# Mutating an antibody against a DUF6894 domain-containing protein

The target, a DUF6894 domain-containing protein from Pseudomonadota (its residues carry no prefix): MPMLYFFNIIEGSVEIPDPEGTDLPSWEAAQEEAAAVVRELSREFPGRFGSRSVLEVVTGCGRRVMALPIRGHWYSLT

The starting antibody Fv (heavy chain H: and light chain L:, each numbered sequentially): VH: EVQLQESGPSLVKPSQTLSLTCSVTGDSDVLVMRNWIRKFPGNKLEYMGYIQYLGRTYYNPSLKSRISITRDTSKNQYYLQLNSVTTEDTATYYCARTGDANVLVYWGQGTTLTVSS VL: DVLMTQTPLSLPVSLGDQASISCRSSQSVFYGERPNRREWYLQKPGQSPKLLIYKISNRFSGVPDRFSGSGSGTDFTLKISRVEAEDLGVYYCFQHSHTPFTFGAGTKLELK

Computed backbone of the complex, before any changes:
């Protein structure tokens, strides 16, 4: 069933929300999108994210359905 | 200290394209939402749209066919383009950026644009 | 779209008065979003809007304690316990829980 999924960046108490969301056909599609977003964030912003940084996925009804750690290219160098 | 400054023309003719630049100094965290807002004569505010991480954009549906927001992260600038303007687009245009609570904290001083023949 | 209705649109006061400005959203802003993404801004002549209250009731840094915000459901209120001359200007409520993000029409706080 299609629904809106919101991909928020959470770093401790700091939130960078995704106010518009993305209309996706299923939970599995949302999981694939979340993984792709994490890879793109890590690639574009190497070293920007620490171990506390997550991509939180929330549905249109407010349900938190997944959270993926965000890992930068450079975290292994520190 | 984060500072924002709008620049661009003060006068544009009907049917032309409005183009404005927001230059950001101080903090350059490109993950935060960068916004355009305008104030019409009569003091009504309208939220126009944003650009966010990975270049993700949102446009107010009232402007969707006419608006484009882009960025140049190497210059710490972002841009507003509004096509096919009419006199109804006469307004003061603000760029604004969120702070830690994702709230519009940092505003430019505004630039007044008149659309007139 | 979430319509934000401010009342009153004009609020004449004497210095030292208590002032109250109301904002009502046309629909609940808690569904599918984190709650409390509602703010108050003040715009003085010749200046940009300045944040006063965020997340309904939190005063922004440097905002005097005579300003307070409260709200429940669709209603959101700004109160000024004792109006000073520097408080005059146009007050806007704002919601950013649901796109499109919307401002109220503004309330002009002015001397009688």
């Amino acid at each position: 069933m299609p629904m809106l999924y919101f991909f928020n960046i959470i770093e401790g108490s700091v939130e960078i929300p995704d106010p518009e969301g993305t209309d996706l056909p299923s939970w599995e599609a949302a999981q694939e999108e979340a993984a792709a977003v994490v890879r793109e964030l890590s690639r574009e912003f190497p070293g920007r994210f620490g171990s506390r940084s997550v991509l939180e996925v929330v549905t249109g009804c407010g349900r938190r359905v997944m959270a993926l750690p965000i890992r930068g290219h450079w975290y292994s160098l520190t | 200290e984060v500072q924002l400054q709008e620049s661009g023309p003060s006068l544009v003719k009907p049917s032309q394209t409005l183009s404005l630049t927001c230059s950001v100094t101080g903090d350059s965290d490109v993950l935060v939402m960068r916004n355009w807002i305008r104030k019409f004569p009569g003091n009504k505010l309208e939220y126009m749209g944003y650009i966010q991480y990975l270049g993700r954009t949102y446009y107010n549906p009232s402007l969707k066919s006419r608006i484009s927001i882009t960025r140049d992260t190497s210059k710490n600038q972002y841009y507003l383009q509004l096509n096919s303007v009419t006199t109804e687009d006469t307004a003061t245009y603000y760029c604004a950026r969120t702070g830690d609570a994702n709230v519009l904290v940092y505003w430019g001083q505004g630039t007044t644009l008149t659309v007139s023949s | 779209d979430v319509l934000m209705t401010q009342t009153p649109l004009s609020l004449p006061v004497s210095l030292g008065d208590q002032a109250s400005i109301s904002c009502r959203s046309s629909q609940s802003v808690f569904y599918g979003e984190r709650p409390n993404r509602r703010e108050w801004y003040l715009q003085k002549p010749g200046q940009s809007p300045k944040l006063l209250i965020y997340k309904i009731s939190n005063r922004f840094s440097g905002v005097p304690d005579r300003f307070s915000g409260s709200g429940s459901g669709t209603d959101f209120t700004l109160k000024i316990s004792r109006v000073e001359a520097e408080d005059l200007g146009v007050y806007y409520c704002f919601q950013h829980s649901h796109t499109p993000f919307t401002f109220g029409a503004g309330t002009k706080l002015e001397l009688k």

All structures and binding effects here are computed, not measured.

## Round 1

H:A101 in CDR-H3 and L:E33 in CDR-L1 make no steady target contact. In which direction does H:A101G + L:E33S push binding?

Prediction: Sharply upward, so this becomes the parent. H:G101 and its neighbor H:D100 gain hydrogen bonds to the backbone of E15, while L:S33 grazes F6. H:R56 loses its salt bridge with D18. Glycine may let the loop approach the target's strand, though neither mutation is tested alone.

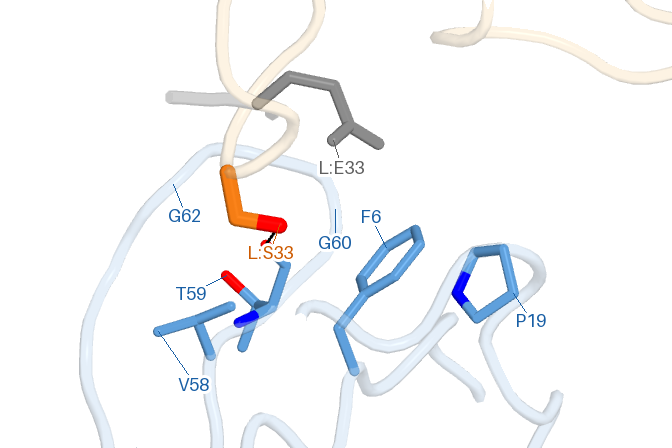
L:E33S with target F6, P19 and G60, showing the old side chain in gray, the new in orange and the target in blue. Here and below, any dashes link polar atoms that lie close in one sampled model; the text follows the consensus of the predictions, so the two can differ.

## Round 2

H:V32 in CDR-H1 has no lasting contact. Would skipping H:V32F mean missing a better binder?

Prediction: Yes, modelled binding improves, and the mutation is carried forward. The phenylalanine packs against I16, probably reaching hydrophobic surface that valine is too short to cover. Elsewhere, H:R71 gains a salt bridge with E44.

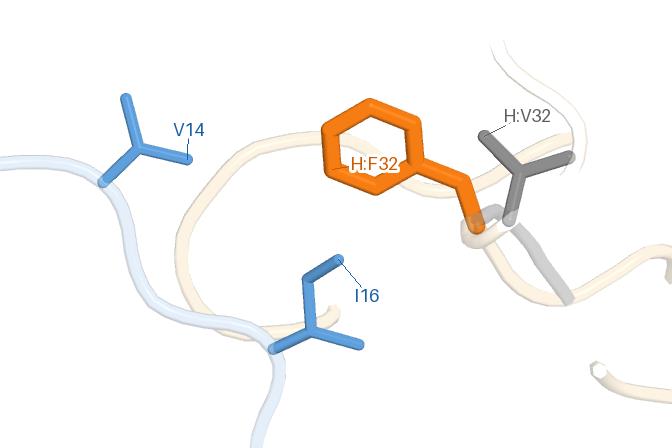
H:V32F with target V14 and I16.

## Round 3

L:G32 in CDR-L1 shares a backbone hydrogen bond with G60. In CDR-L3, L:S97 makes no steady contact and L:T99 brushes P19 and E20. Does L:G32E + L:S97A + L:T99L compromise binding?

Prediction: No, it is a computed improvement, and all three join the parent. L:E32 keeps the bond and packs against C61, L:L99 rests on E20, and L:A97 remains out of contact. H:R56 now pairs with E20, replacing contacts from H:Y50 and H:Y58. Longer side chains may fill out the interface, but their contributions cannot be separated.

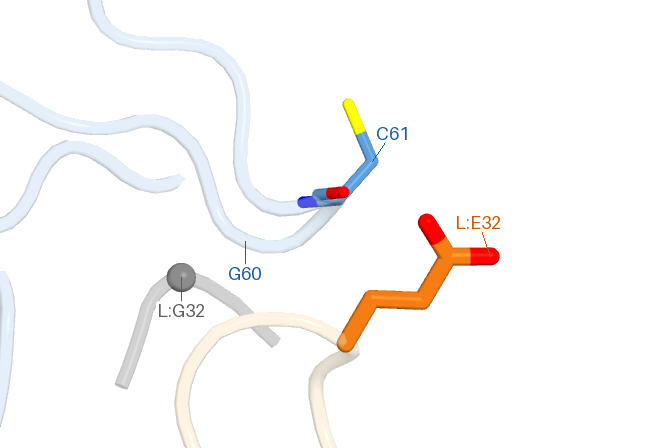
L:G32E with target G60 and C61, the old binder laid onto the new pose.

## Round 4

H:L54 in CDR-H2 lies against helix residues E40, L41 and E44, and L:R37 in CDR-L1 against P17. Would ordering H:L54F + L:R37F give me a better binder?

Prediction: No, an equivalent one is expected, so the parent stays. H:F54 trades E44 for F45, and L:F37 still touches P17. The rings seem to replace existing packing without adding much.

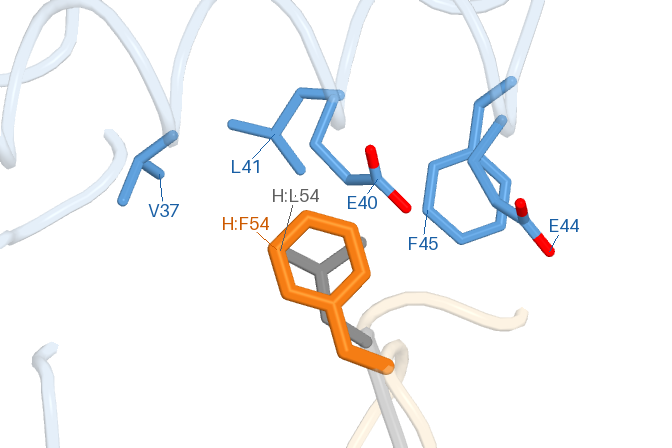
H:L54F with target E40, L41, E44 and F45.

## Round 5

H:L54 touches the helix and L:R37 touches P17, while L:P35 in CDR-L1 has no steady partner. Is H:L54F + L:P35K + L:R37F expected to increase affinity?

Prediction: No, little change is expected. The phenylalanines pack as in round 4, and the lysine finds no partner for its charge.

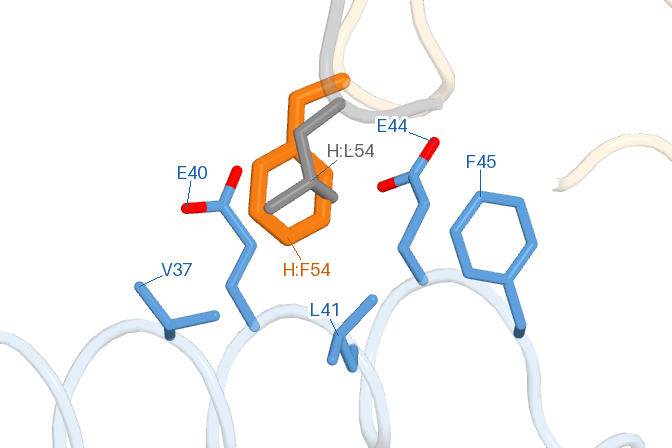
H:L54F with target V37, E40, L41, E44 and F45.

## Round 6

In CDR-H1, H:V30 contacts F45 and H:M33 contacts P19. Is H:V30L + H:M33L likely to harm binding?

Prediction: No, it is likely neutral. Each leucine keeps its predecessor's partner, suggesting that similar hydrophobic side chains serve equally well.

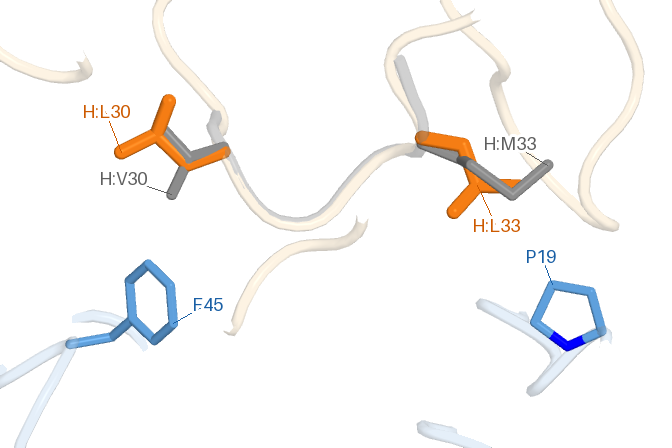
H:V30L + H:M33L with target P19 and F45.

## Round 7

H:L31 in CDR-H1 nestles among I16, F45, R48 and F49. H:D100 bonds to the E15 backbone, and L:Y31 in CDR-L1 covers L4, F6 and G60. In which direction does H:L31I + H:D100L + L:Y31A push binding?

Prediction: Steeply downward, so the parent stays. H:I31 gains I9 but loses F45 and R48. H:L100 touches V14, but its side chain cannot hydrogen-bond. L:A31 loses all the tyrosine's contacts, and the neighboring bond from L:E32 to G60 disappears. Any of these losses could contribute.

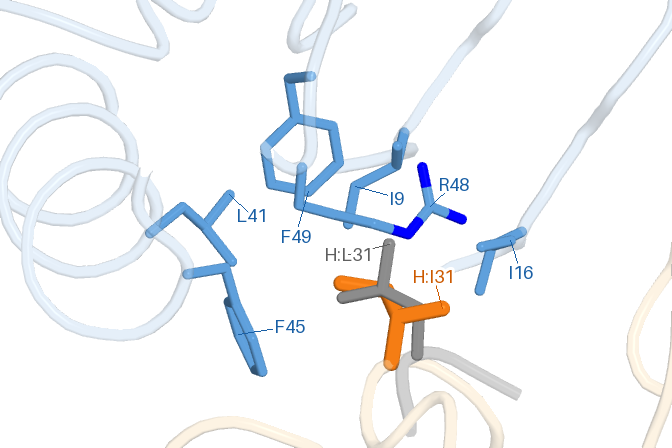
H:L31I with target I9, I16, F45, R48 and F49.

## Round 8

H:L54 rests on E40, L41 and E44. Would skipping H:L54F on its own mean missing a better binder?

Prediction: No, modelled binding is about the same. The ring keeps all three partners and adds F45, so leucine apparently covers this spot well enough.

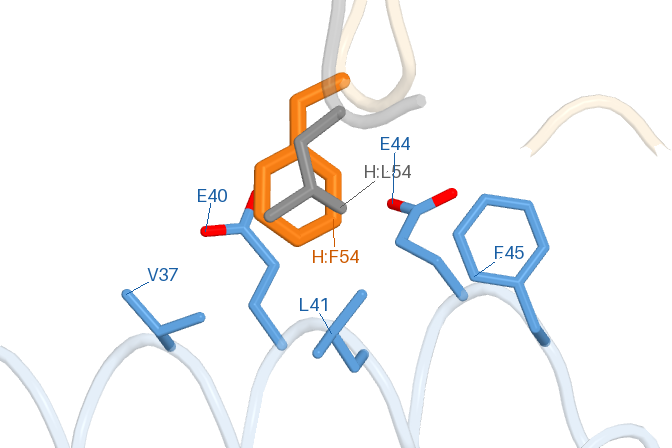
H:L54F with target E40, L41, E44 and F45.

## Round 9

H:Y58 in CDR-H2 no longer has a steady contact in the parent. Does H:Y58S compromise binding?

Prediction: No, it roughly matches the parent's computed binding. Serine makes no contact either, which probably explains why the ring is dispensable.

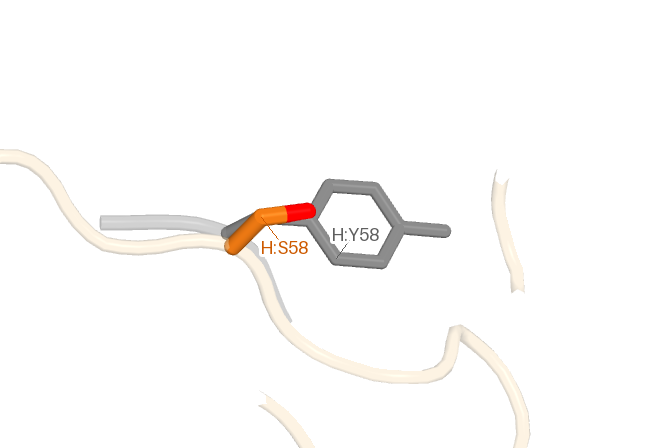
H:Y58S, with no target residue close enough to draw.

## Round 10

H:V30 packs against F45 and H:F32 against I16. Would ordering H:V30T + H:F32W give me a better binder?

Prediction: No, a comparable one is expected. Tryptophan reaches V14 as well as I16, but the more polar threonine only skims F45. New polar contacts form with F7 and E44, while contacts with P19 and E20 are lost. Gains and losses may cancel.

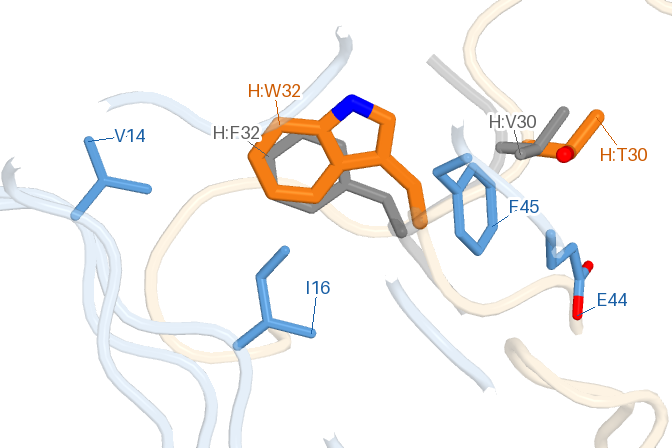
H:V30T + H:F32W with target V14, I16, E44 and F45.

## Round 11

H:V30 has F45 as its only partner. Is H:V30L alone expected to increase affinity?

Prediction: No, it is expected to stay level. Leucine also touches only F45, so its extra carbon seems to add little.

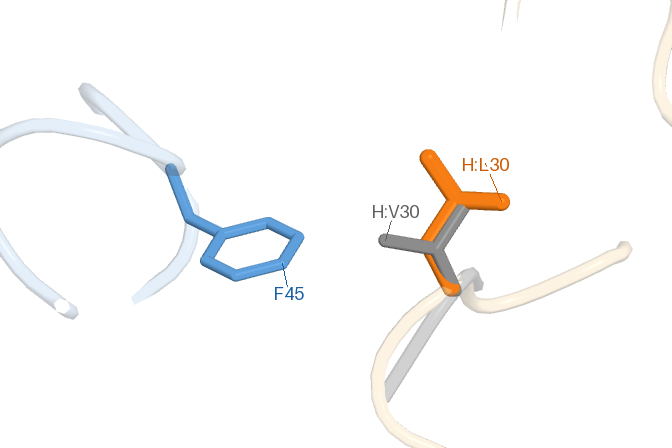
H:V30L with target F45.

## Round 12

L:R37 leans on P17. Is L:R37Y likely to harm binding?

Prediction: No, it is likely neutral. Tyrosine keeps the P17 contact. As with phenylalanine earlier, this suggests that the parent does not depend on a positive charge here.

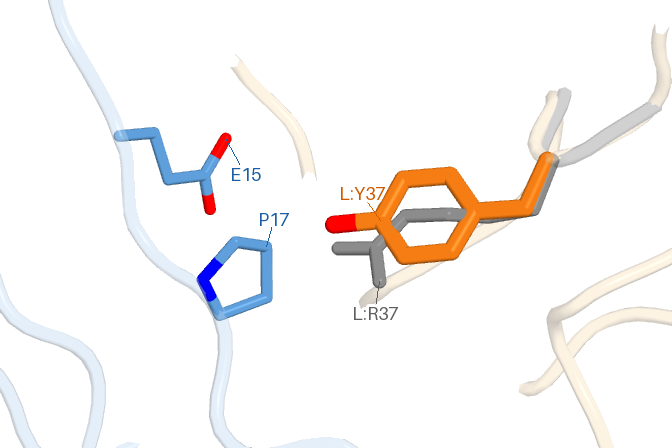
L:R37Y with target E15 and P17.

## Round 13

H:D100 hydrogen-bonds to the backbone of E15. In which direction does H:D100S push binding?

Prediction: Nowhere much; the computed result stays put. Serine preserves the bond and touches V14, so a small polar residue seems sufficient. L:K55 gains a salt bridge with E15 as H:R56 loses its own with E20.

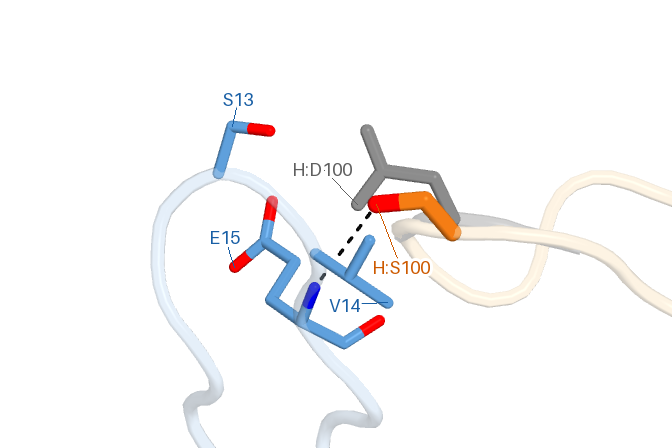
H:D100S with target S13, V14 and E15.

## Round 14

H:L31 contacts I16, F45, R48 and F49, H:T57 in CDR-H2 grazes E20, and L:R37 packs against P17. Would skipping H:L31F + H:T57V + L:R37Q mean missing a better binder?

Prediction: No, modelled binding declines, and the parent stays. H:F31 keeps all four partners, but H:V57 loses E20 and L:Q37 only brushes P17. L:Y31 also leaves L4. A poorly fitting ring or thinner packing on P17 could be responsible, but the contacts do not settle it.

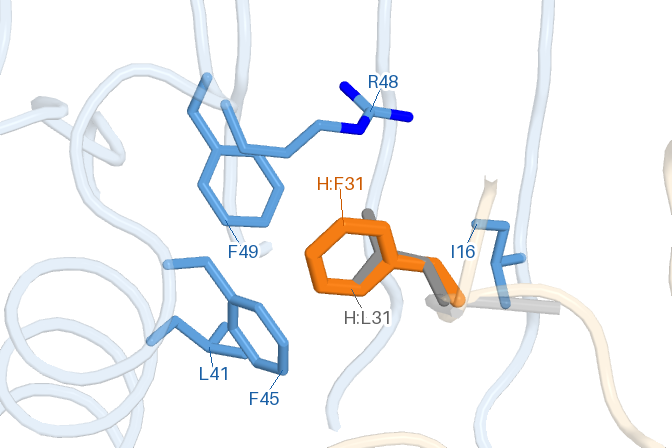
H:L31F with target I16, L41, F45, R48 and F49.

## Round 15

L:E32 shares a backbone bond with G60 and touches C61. Does L:E32L compromise binding?

Prediction: No, computed binding is about level with the parent. Leucine gives up the bond but packs against F6, V58 and G60, while L:S33 bonds to the C61 backbone. These new contacts may make up for the loss.

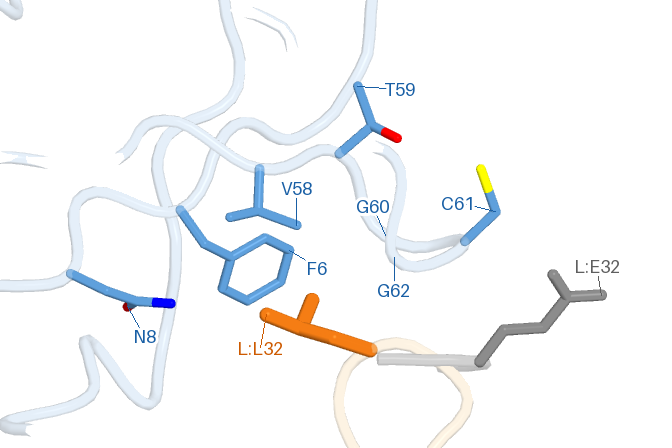
L:E32L with target F6, V58, G60 and C61.

## The best design

The round 3 design is the overall best, carrying H:V32F + H:A101G + L:G32E + L:E33S + L:S97A + L:T99L. It is predicted to bind far better than the starting antibody, with a confidently modelled interface.

Its sequence: VH: EVQLQESGPSLVKPSQTLSLTCSVTGDSDVLFMRNWIRKFPGNKLEYMGYIQYLGRTYYNPSLKSRISITRDTSKNQYYLQLNSVTTEDTATYYCARTGDGNVLVYWGQGTTLTVSS VL: DVLMTQTPLSLPVSLGDQASISCRSSQSVFYESRPNRREWYLQKPGQSPKLLIYKISNRFSGVPDRFSGSGSGTDFTLKISRVEAEDLGVYYCFQHAHLPFTFGAGTKLELK

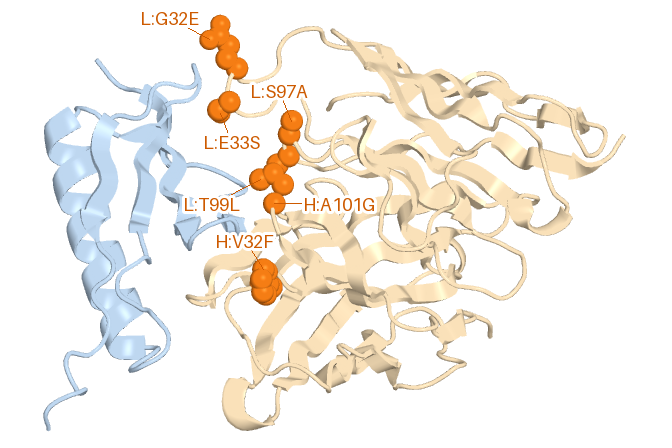
The final complex, with the target pale blue, the binder pale orange and side chains that differ from the start as orange spheres.

## What does this target want from a binder?

The predictions favor hydrophobic cover for the patch around I9, I16, L41, F45 and F49, supplied by H:L31, H:F32, H:Y53 and H:L54. An aromatic residue at H:32 is the one gain traced to a single mutation. Along the strand at E15, they favor backbone hydrogen bonds from glycine at H:101 and a small polar residue at H:100.

The P17 to E20 loop is held by H:M33, H:Y50, H:N102, L:R34, L:R37 and L:L99, with arginine or an aromatic ring both suiting L:37. L:Y31 spreads its ring over L4, F6 and G60, and H:D29 pairs with R48.

Modestly larger side chains at H:30 and H:54 bring no predicted benefit, nor does changing the idle H:58. The predictions argue against the combinations that replace H:L31, especially the one that also removes the L:Y31 ring and the polar group at H:100, although none of those changes is tested alone.